Student: The target is the bacterial RS21-C6 protein: MNTLKENPTLADLQSQVKEFCEERGWNKNSNLVILSGLVEELGELTRAMRDYRGEWEQDGKESKKGQKHHLEGEFADVLNYLLDLANYFDIDLEKAYREKWEINQTRKWNNENKT

The starting binder is a nanobody: QVQLVESGGGLVQAGDSLRLSCAASGRTFSRYSMGWFRQALGKEREFVAVITSALLVTYYTDSVKGRFTISRDNAKNTVYLQMNSLKPEDTAVYYCARKRRGFFGPYDIPEAYAYWGQGTQVTVSS

Here is the predicted structure of the unmutated complex.
């Protein structure tokens, strides 16, 4: 089960990460270790975003296309840790997102200005 | 170029304490999780302890939990292993290691680490 579908669902991504870890015996970091990994990759994503956005730090060794490739990689790393953390807590991400989204769409905001 | 240099090993008696230090070169030390591994004669290298770069979470192999403490000083680019209540079974070469960026996996396997020190010998006599 190492081949991802062309149009994967969130459940497909969660299963792939879970199977990847199980095949290698890489179950179980504590939730705090997984969270630490997520935070570390968010830091790397921030660095990649700054490099891609701020061209003054290029020294001619890496193209804009290469910088975007690094940025894409950091997005994937962050996603993997989020999926792993969700799997740790047995969270169905699609269900959780759908329920939260419906709440947000029906939410009413009080307006304090009454004129 | 990253270099890791361990120090503080030696010969001690059971029940004694030792503190290992690992000095890291470079300006980016604080970005990296750091681990300690050990290898006894004729055995595979095994995980001892890790301290993460984010949140400073620590965890330990079961046989050292409660006796060993990993810590870091980012201002000095140094990671430490305080080893208390040493036992003959702790005899090994101890290695400092810096975690690989972008490695998706557990922190307690050697594959997670890109750079290793040369090791320092700890010998605990009965």

Where do they meet?

Tutor: On a helical surface of the target, including L32 to R47 and D77 to D84, and on its loop from W26 to S30. All three nanobody CDR loops take part. Numbering is sequential along each chain, not by an antibody scheme. The structures and binding effects here are plausible, but all are predicted rather than measured.

Student: What happens with the binder swaps Y59→R and G105→M?

Tutor: Y59, in CDR2, has no stable contact, and G105, in CDR3, only grazes target W26, N29 and Y81. The modelled interface improves. R59 hydrogen-bonds to target S30 and M105 rests against W26. Either new contact could explain the gain, and both swaps carry forward.

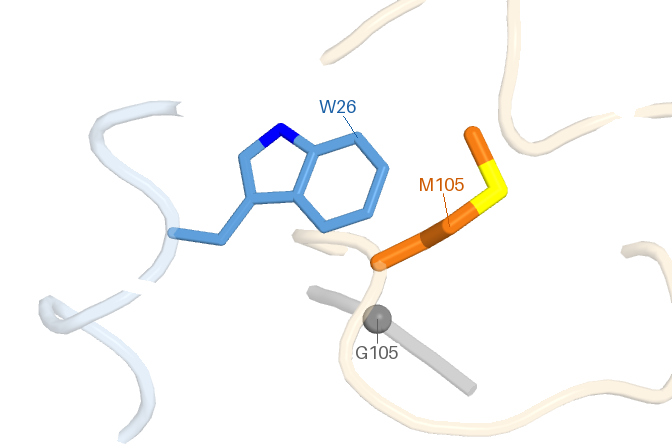
G105→M beside target W26, with the old side chain gray, the new one orange and target residues blue. Dashes in these pictures mark polar contacts in a single prediction; a bond that most other predictions lack is treated as absent in the text.

Student: And S53→V with F104→I?

Tutor: S53, in CDR2, hydrogen-bonds to target E40 through both backbone and side chain. F104, in CDR3, lies against target V17, F20, C21, N80 and D84. Predicted binding is reduced relative to the best design so far. Valine keeps the backbone bond but has no hydroxyl for the other, while isoleucine trades F20 for Y81. Either change might be responsible.

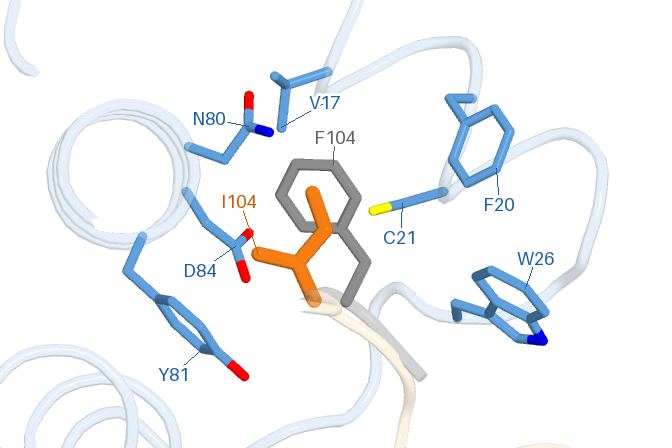
F104→I with target V17, F20, C21, W26, N80, Y81 and D84.

Student: What about S53→R, F104→H and M105→G?

Tutor: These replace the serine bonded to target E40, the phenylalanine near F20 and the methionine on W26. The modelled interface deteriorates sharply, and the binder has no reliable placement. Arginine may be too long for the serine's spot despite its complementary charge, but three simultaneous swaps obscure the cause.

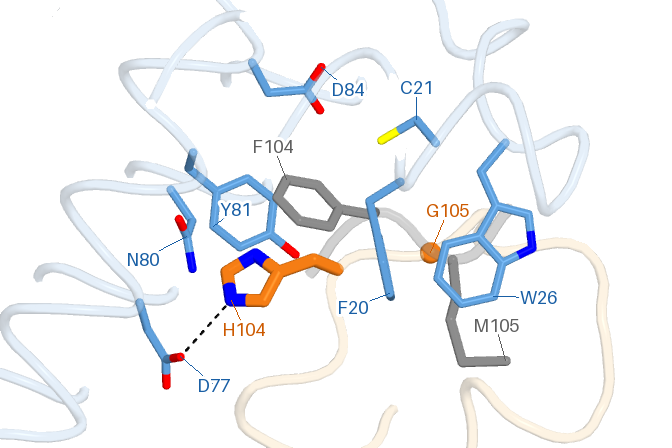
F104→H and M105→G with target F20, C21, W26, D77, N80, Y81 and D84.

Student: Suppose the variant has S53→Y, A54→R and R101→W?

Tutor: Next to S53, A54 sits against target S36 and V39. R101, in CDR3, forms salt bridges with target E41 and E44. Predicted binding is greatly reduced, leaving no dependable pose. Crowding in CDR2 and the loss of a positive charge beside two glutamates are both reasonable suspects.

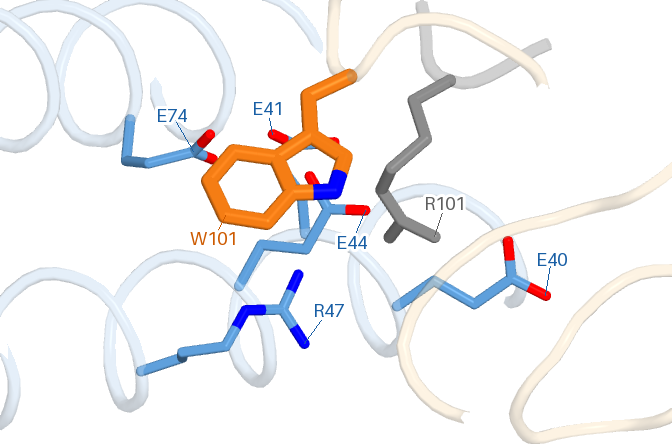
R101→W with target E40, E41, E44, R47 and E74.

Student: How do R101→P, G102→I and P106→S fare?

Tutor: Besides R101's salt bridges, this involves G102's backbone hydrogen bond to target Y81 and P106's contact with W26. The modelled interface deteriorates. Neither P101 nor I102 holds a contact, and S106 merely brushes the target loop. Binder F103 and M105 gain contacts, apparently too little compensation.

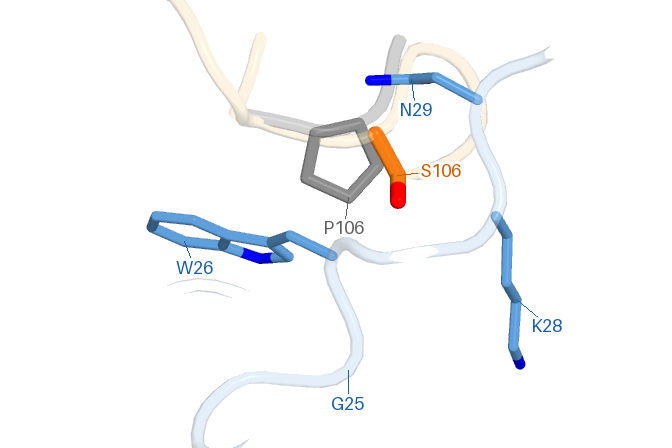
P106→S with target G25, W26, K28 and N29.

Student: What do S33→Q and A112→G do?

Tutor: Binder S33, in CDR1, hydrogen-bonds to target E40, while A112, in CDR3, has no lasting contact. Here predicted binding is improved. The longer Q33 keeps the bond and also lies against E40, as binder A54 now does. That fuller contact is a likely reason, although G112, still without contacts, could act through loop flexibility. Both swaps are kept.

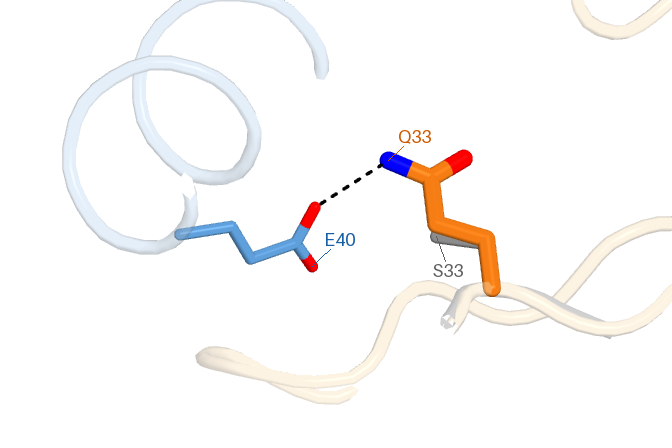
S33→Q beside target E40.

Student: And S53→D, F103→G and P106→A?

Tutor: S53 bonds to target E40, and P106 touches W26. F103 at this stage nestles against target V17, N80, Y81 and D84. The modelled interface deteriorates severely, with no trustworthy pose. Aspartate would put a negative charge beside E40, and the other swaps remove nonpolar surface, so each could contribute.

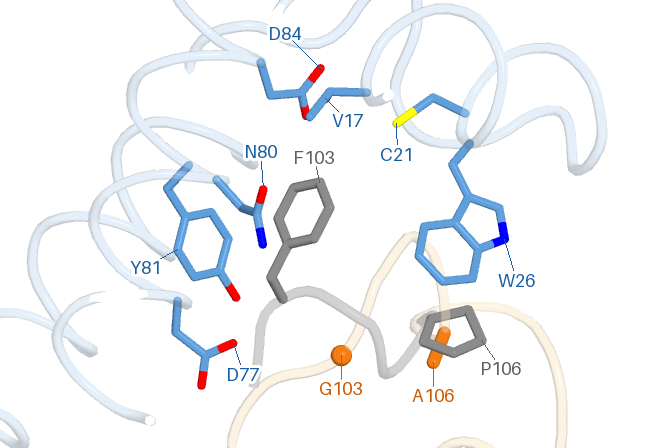
F103→G and P106→A, overlaid on the earlier design's pose, with target V17, C21, W26, D77, N80, Y81 and D84.

Student: What about G102→L with M105→G?

Tutor: G102's backbone bonds to target Y81, and M105 by now only skims W26. Predicted binding is much reduced. L102 reaches target D77 but lacks the Y81 bond, and G105 stays marginal. Further away, binder Q33 and A54 lose contacts with E40, which suggests that the change in CDR3 shifts the other loops.

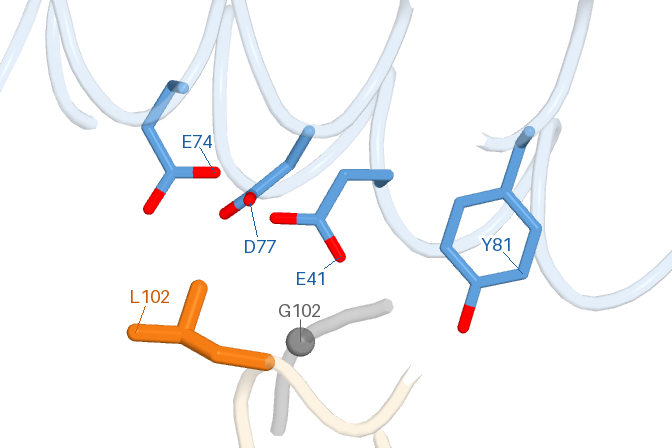
G102→L with target E41, E74, D77 and Y81.

Student: How about L55→S and R59→M, both in CDR2?

Tutor: L55 lies on target L35 and S36, with a backbone bond to S36. R59 bonds to target S30 and touches V33. The modelled interface deteriorates markedly. S55 loses contact, and M59 keeps V33 but not the S30 bond. Binder T52 and A54 lose contacts too, so CDR2 seems to loosen as a whole.

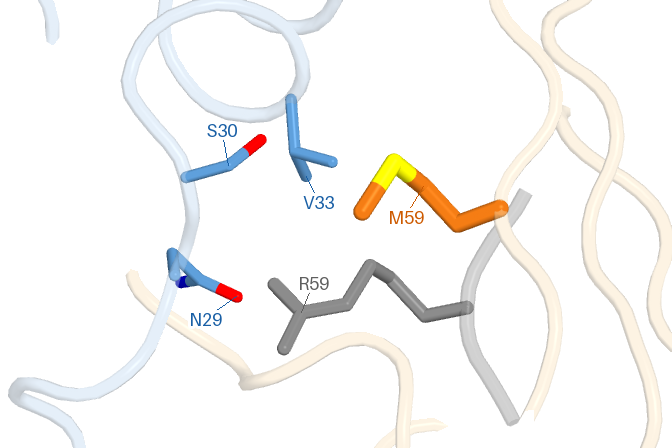
R59→M with target N29, S30 and V33.

Student: What comes of T52→L, R59→Y and F104→Y?

Tutor: T52, in CDR2, hydrogen-bonds to target S36, R59 bonds to S30, and F104 touches F20. Predicted binding is heavily reduced, and the binder's position becomes uncertain. Leucine is bulkier than threonine and lacks its hydroxyl, which may matter against the helix, but the tyrosines could share the blame.

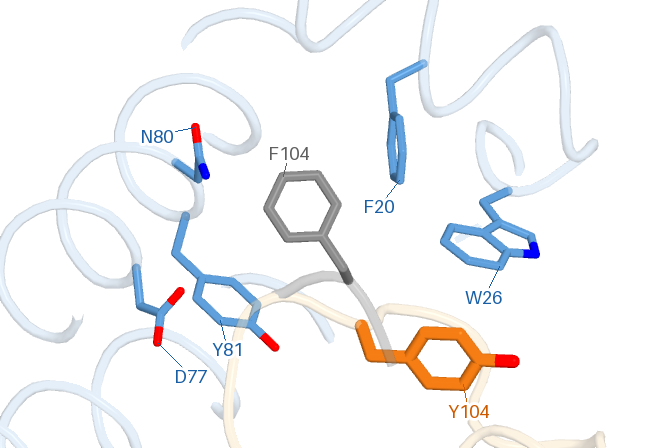
F104→Y with target F20, W26, D77, N80 and Y81.

Student: What if K99→R accompanies G102→L and M105→G?

Tutor: K99, in CDR3, has no persistent contact, G102 bonds to target Y81, and M105 skims W26. The modelled interface improves, and all three swaps enter the best design so far. L102 fits against target E41, D77 and Y81 while keeping the backbone bond. Binder R101 trades its E44 salt bridge for one with E41, and S53 loses its side-chain bond to E40.

Only K99→R separates this from the earlier two-swap variant, so it makes the difference in this setting. Yet R99 hardly touches target V33, and its contacts don't explain the effect. It may help shape CDR3.

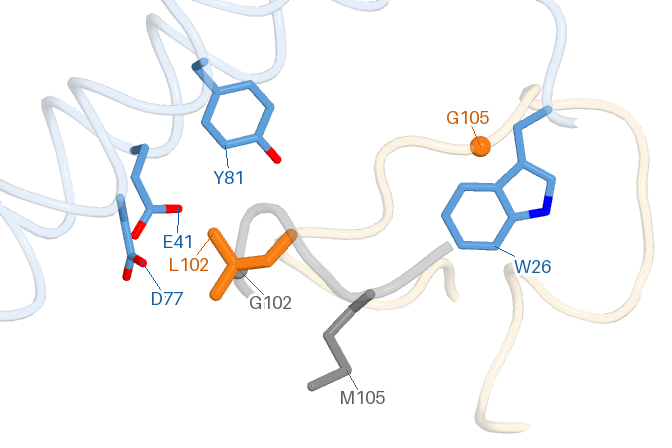
G102→L and M105→G with target W26, E41, D77 and Y81.

Student: And L55→F with F103→G?

Tutor: L55 covers target L35, S36 and V39, and F103 now rests on W26. This pair reduces predicted binding. F55 keeps S36 and V39 but loses L35 and the backbone bond to S36. G103 forms a backbone bond with target Y81, while neighboring L102 loses its own, along with E41 and D77. Poorer fit in either loop could account for it.

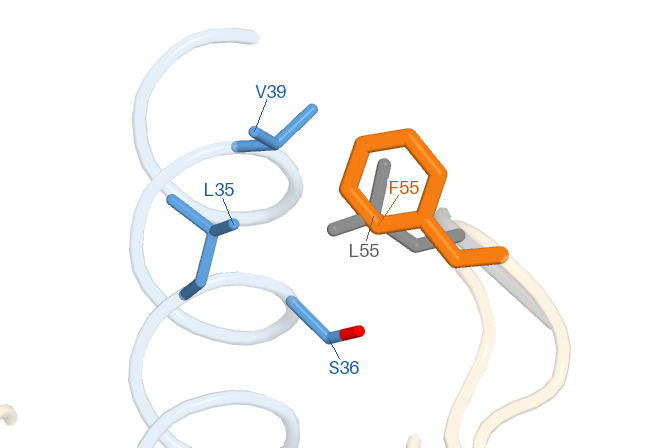
L55→F with target L35, S36 and V39.

Student: What happens with T52→P and G105→H?

Tutor: T52 touches target V33 and bonds to S36, while G105 only grazes W26. The modelled interface deteriorates drastically, and no convincing pose emerges. Proline removes the hydroxyl and constrains the backbone, which could distort CDR2, though histidine's share is unknown.

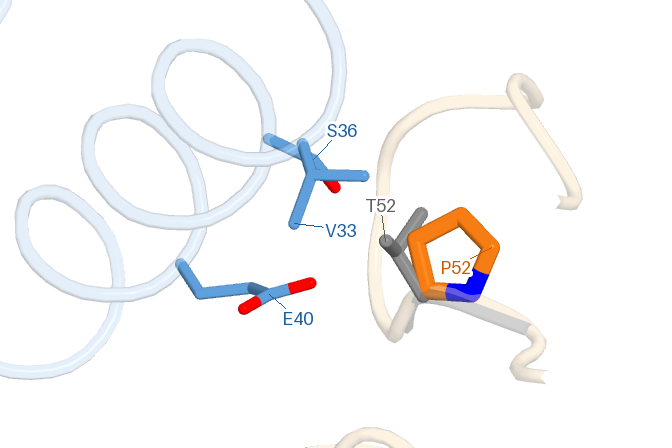
T52→P, overlaid on the earlier design's pose, with target V33, S36 and E40.

Student: How do R31→H and R99→F turn out?

Tutor: R31, in CDR1, forms a salt bridge with target E44 and lies against R47 despite their like charges. R99 just brushes target V33. Predicted binding is strongly reduced, without a settled placement. Mostly neutral histidine would probably give up the salt bridge, and phenylalanine could undo any shaping of CDR3 by R99.

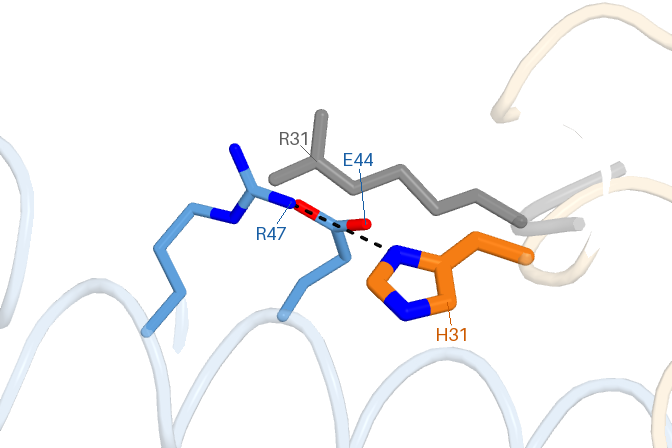
R31→H with target E44 and R47.

Student: And R59→Y with L102→G?

Tutor: R59 bonds to target S30, and L102 contacts E41, D77 and Y81. The modelled interface deteriorates substantially. Y59 still bonds to S30 and also packs against it and V33, whereas G102 scarcely reaches leucine's partners. That points toward the missing leucine, though neither swap is isolated.

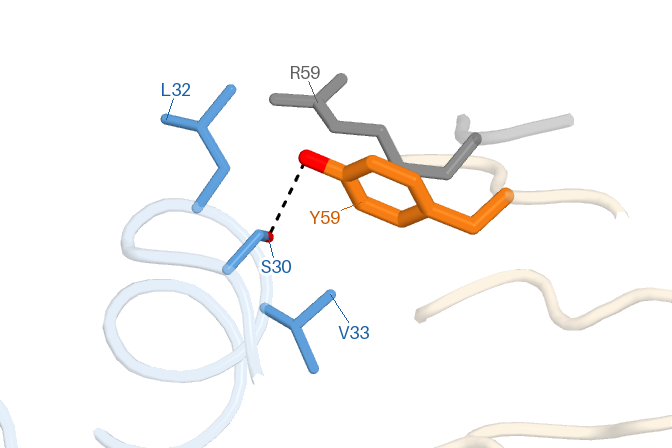
R59→Y with target S30, L32 and V33.

Student: Which design is best overall?

Tutor: The one carrying S33→Q, Y59→R, K99→R, G102→L and A112→G, with position 105 back at glycine. Predicted binding is greatly improved over the start, though confidence in the modelled interface is only moderate. Its sequence is: QVQLVESGGGLVQAGDSLRLSCAASGRTFSRYQMGWFRQALGKEREFVAVITSALLVTRYTDSVKGRFTISRDNAKNTVYLQMNSLKPEDTAVYYCARRRRLFFGPYDIPEGYAYWGQGTQVTVSS

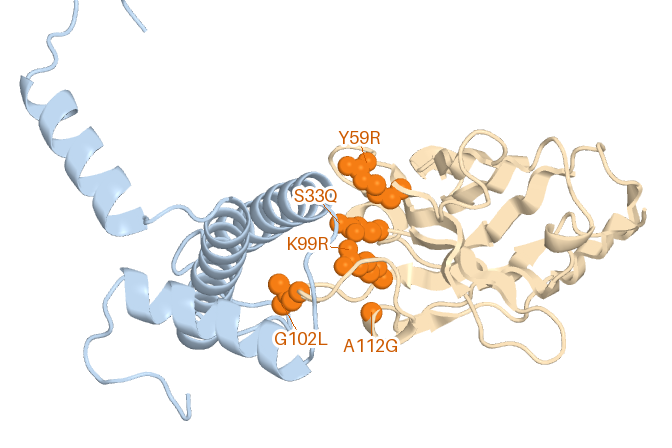
The final complex, with the target pale blue, the binder pale orange and side chains that differ from the start as orange spheres.

Student: So what does this target want from a binder?

Tutor: The predictions favor meeting the target's glutamates with positive or hydrogen-bonding side chains: binder R31 at E44, R101 at E41 and Q33 at E40. Along the same helix they favor compact T52, S53 and A54, then leucine at 55 against target L35 and V39, with R59 reaching target S30.

In CDR3 they favor nonpolar surface: F103 and P106 on target W26, F104 against N80, Y81 and D84, and L102 against E41, D77 and Y81, provided R99 accompanies it.

They disfavor bulk or proline at binder position 52, bulk or negative charge at 53, losing the arginines at 31 and 101, and shrinking L55 or F103. Since the swaps come in groups, these preferences are firmer for the combinations than for any one residue.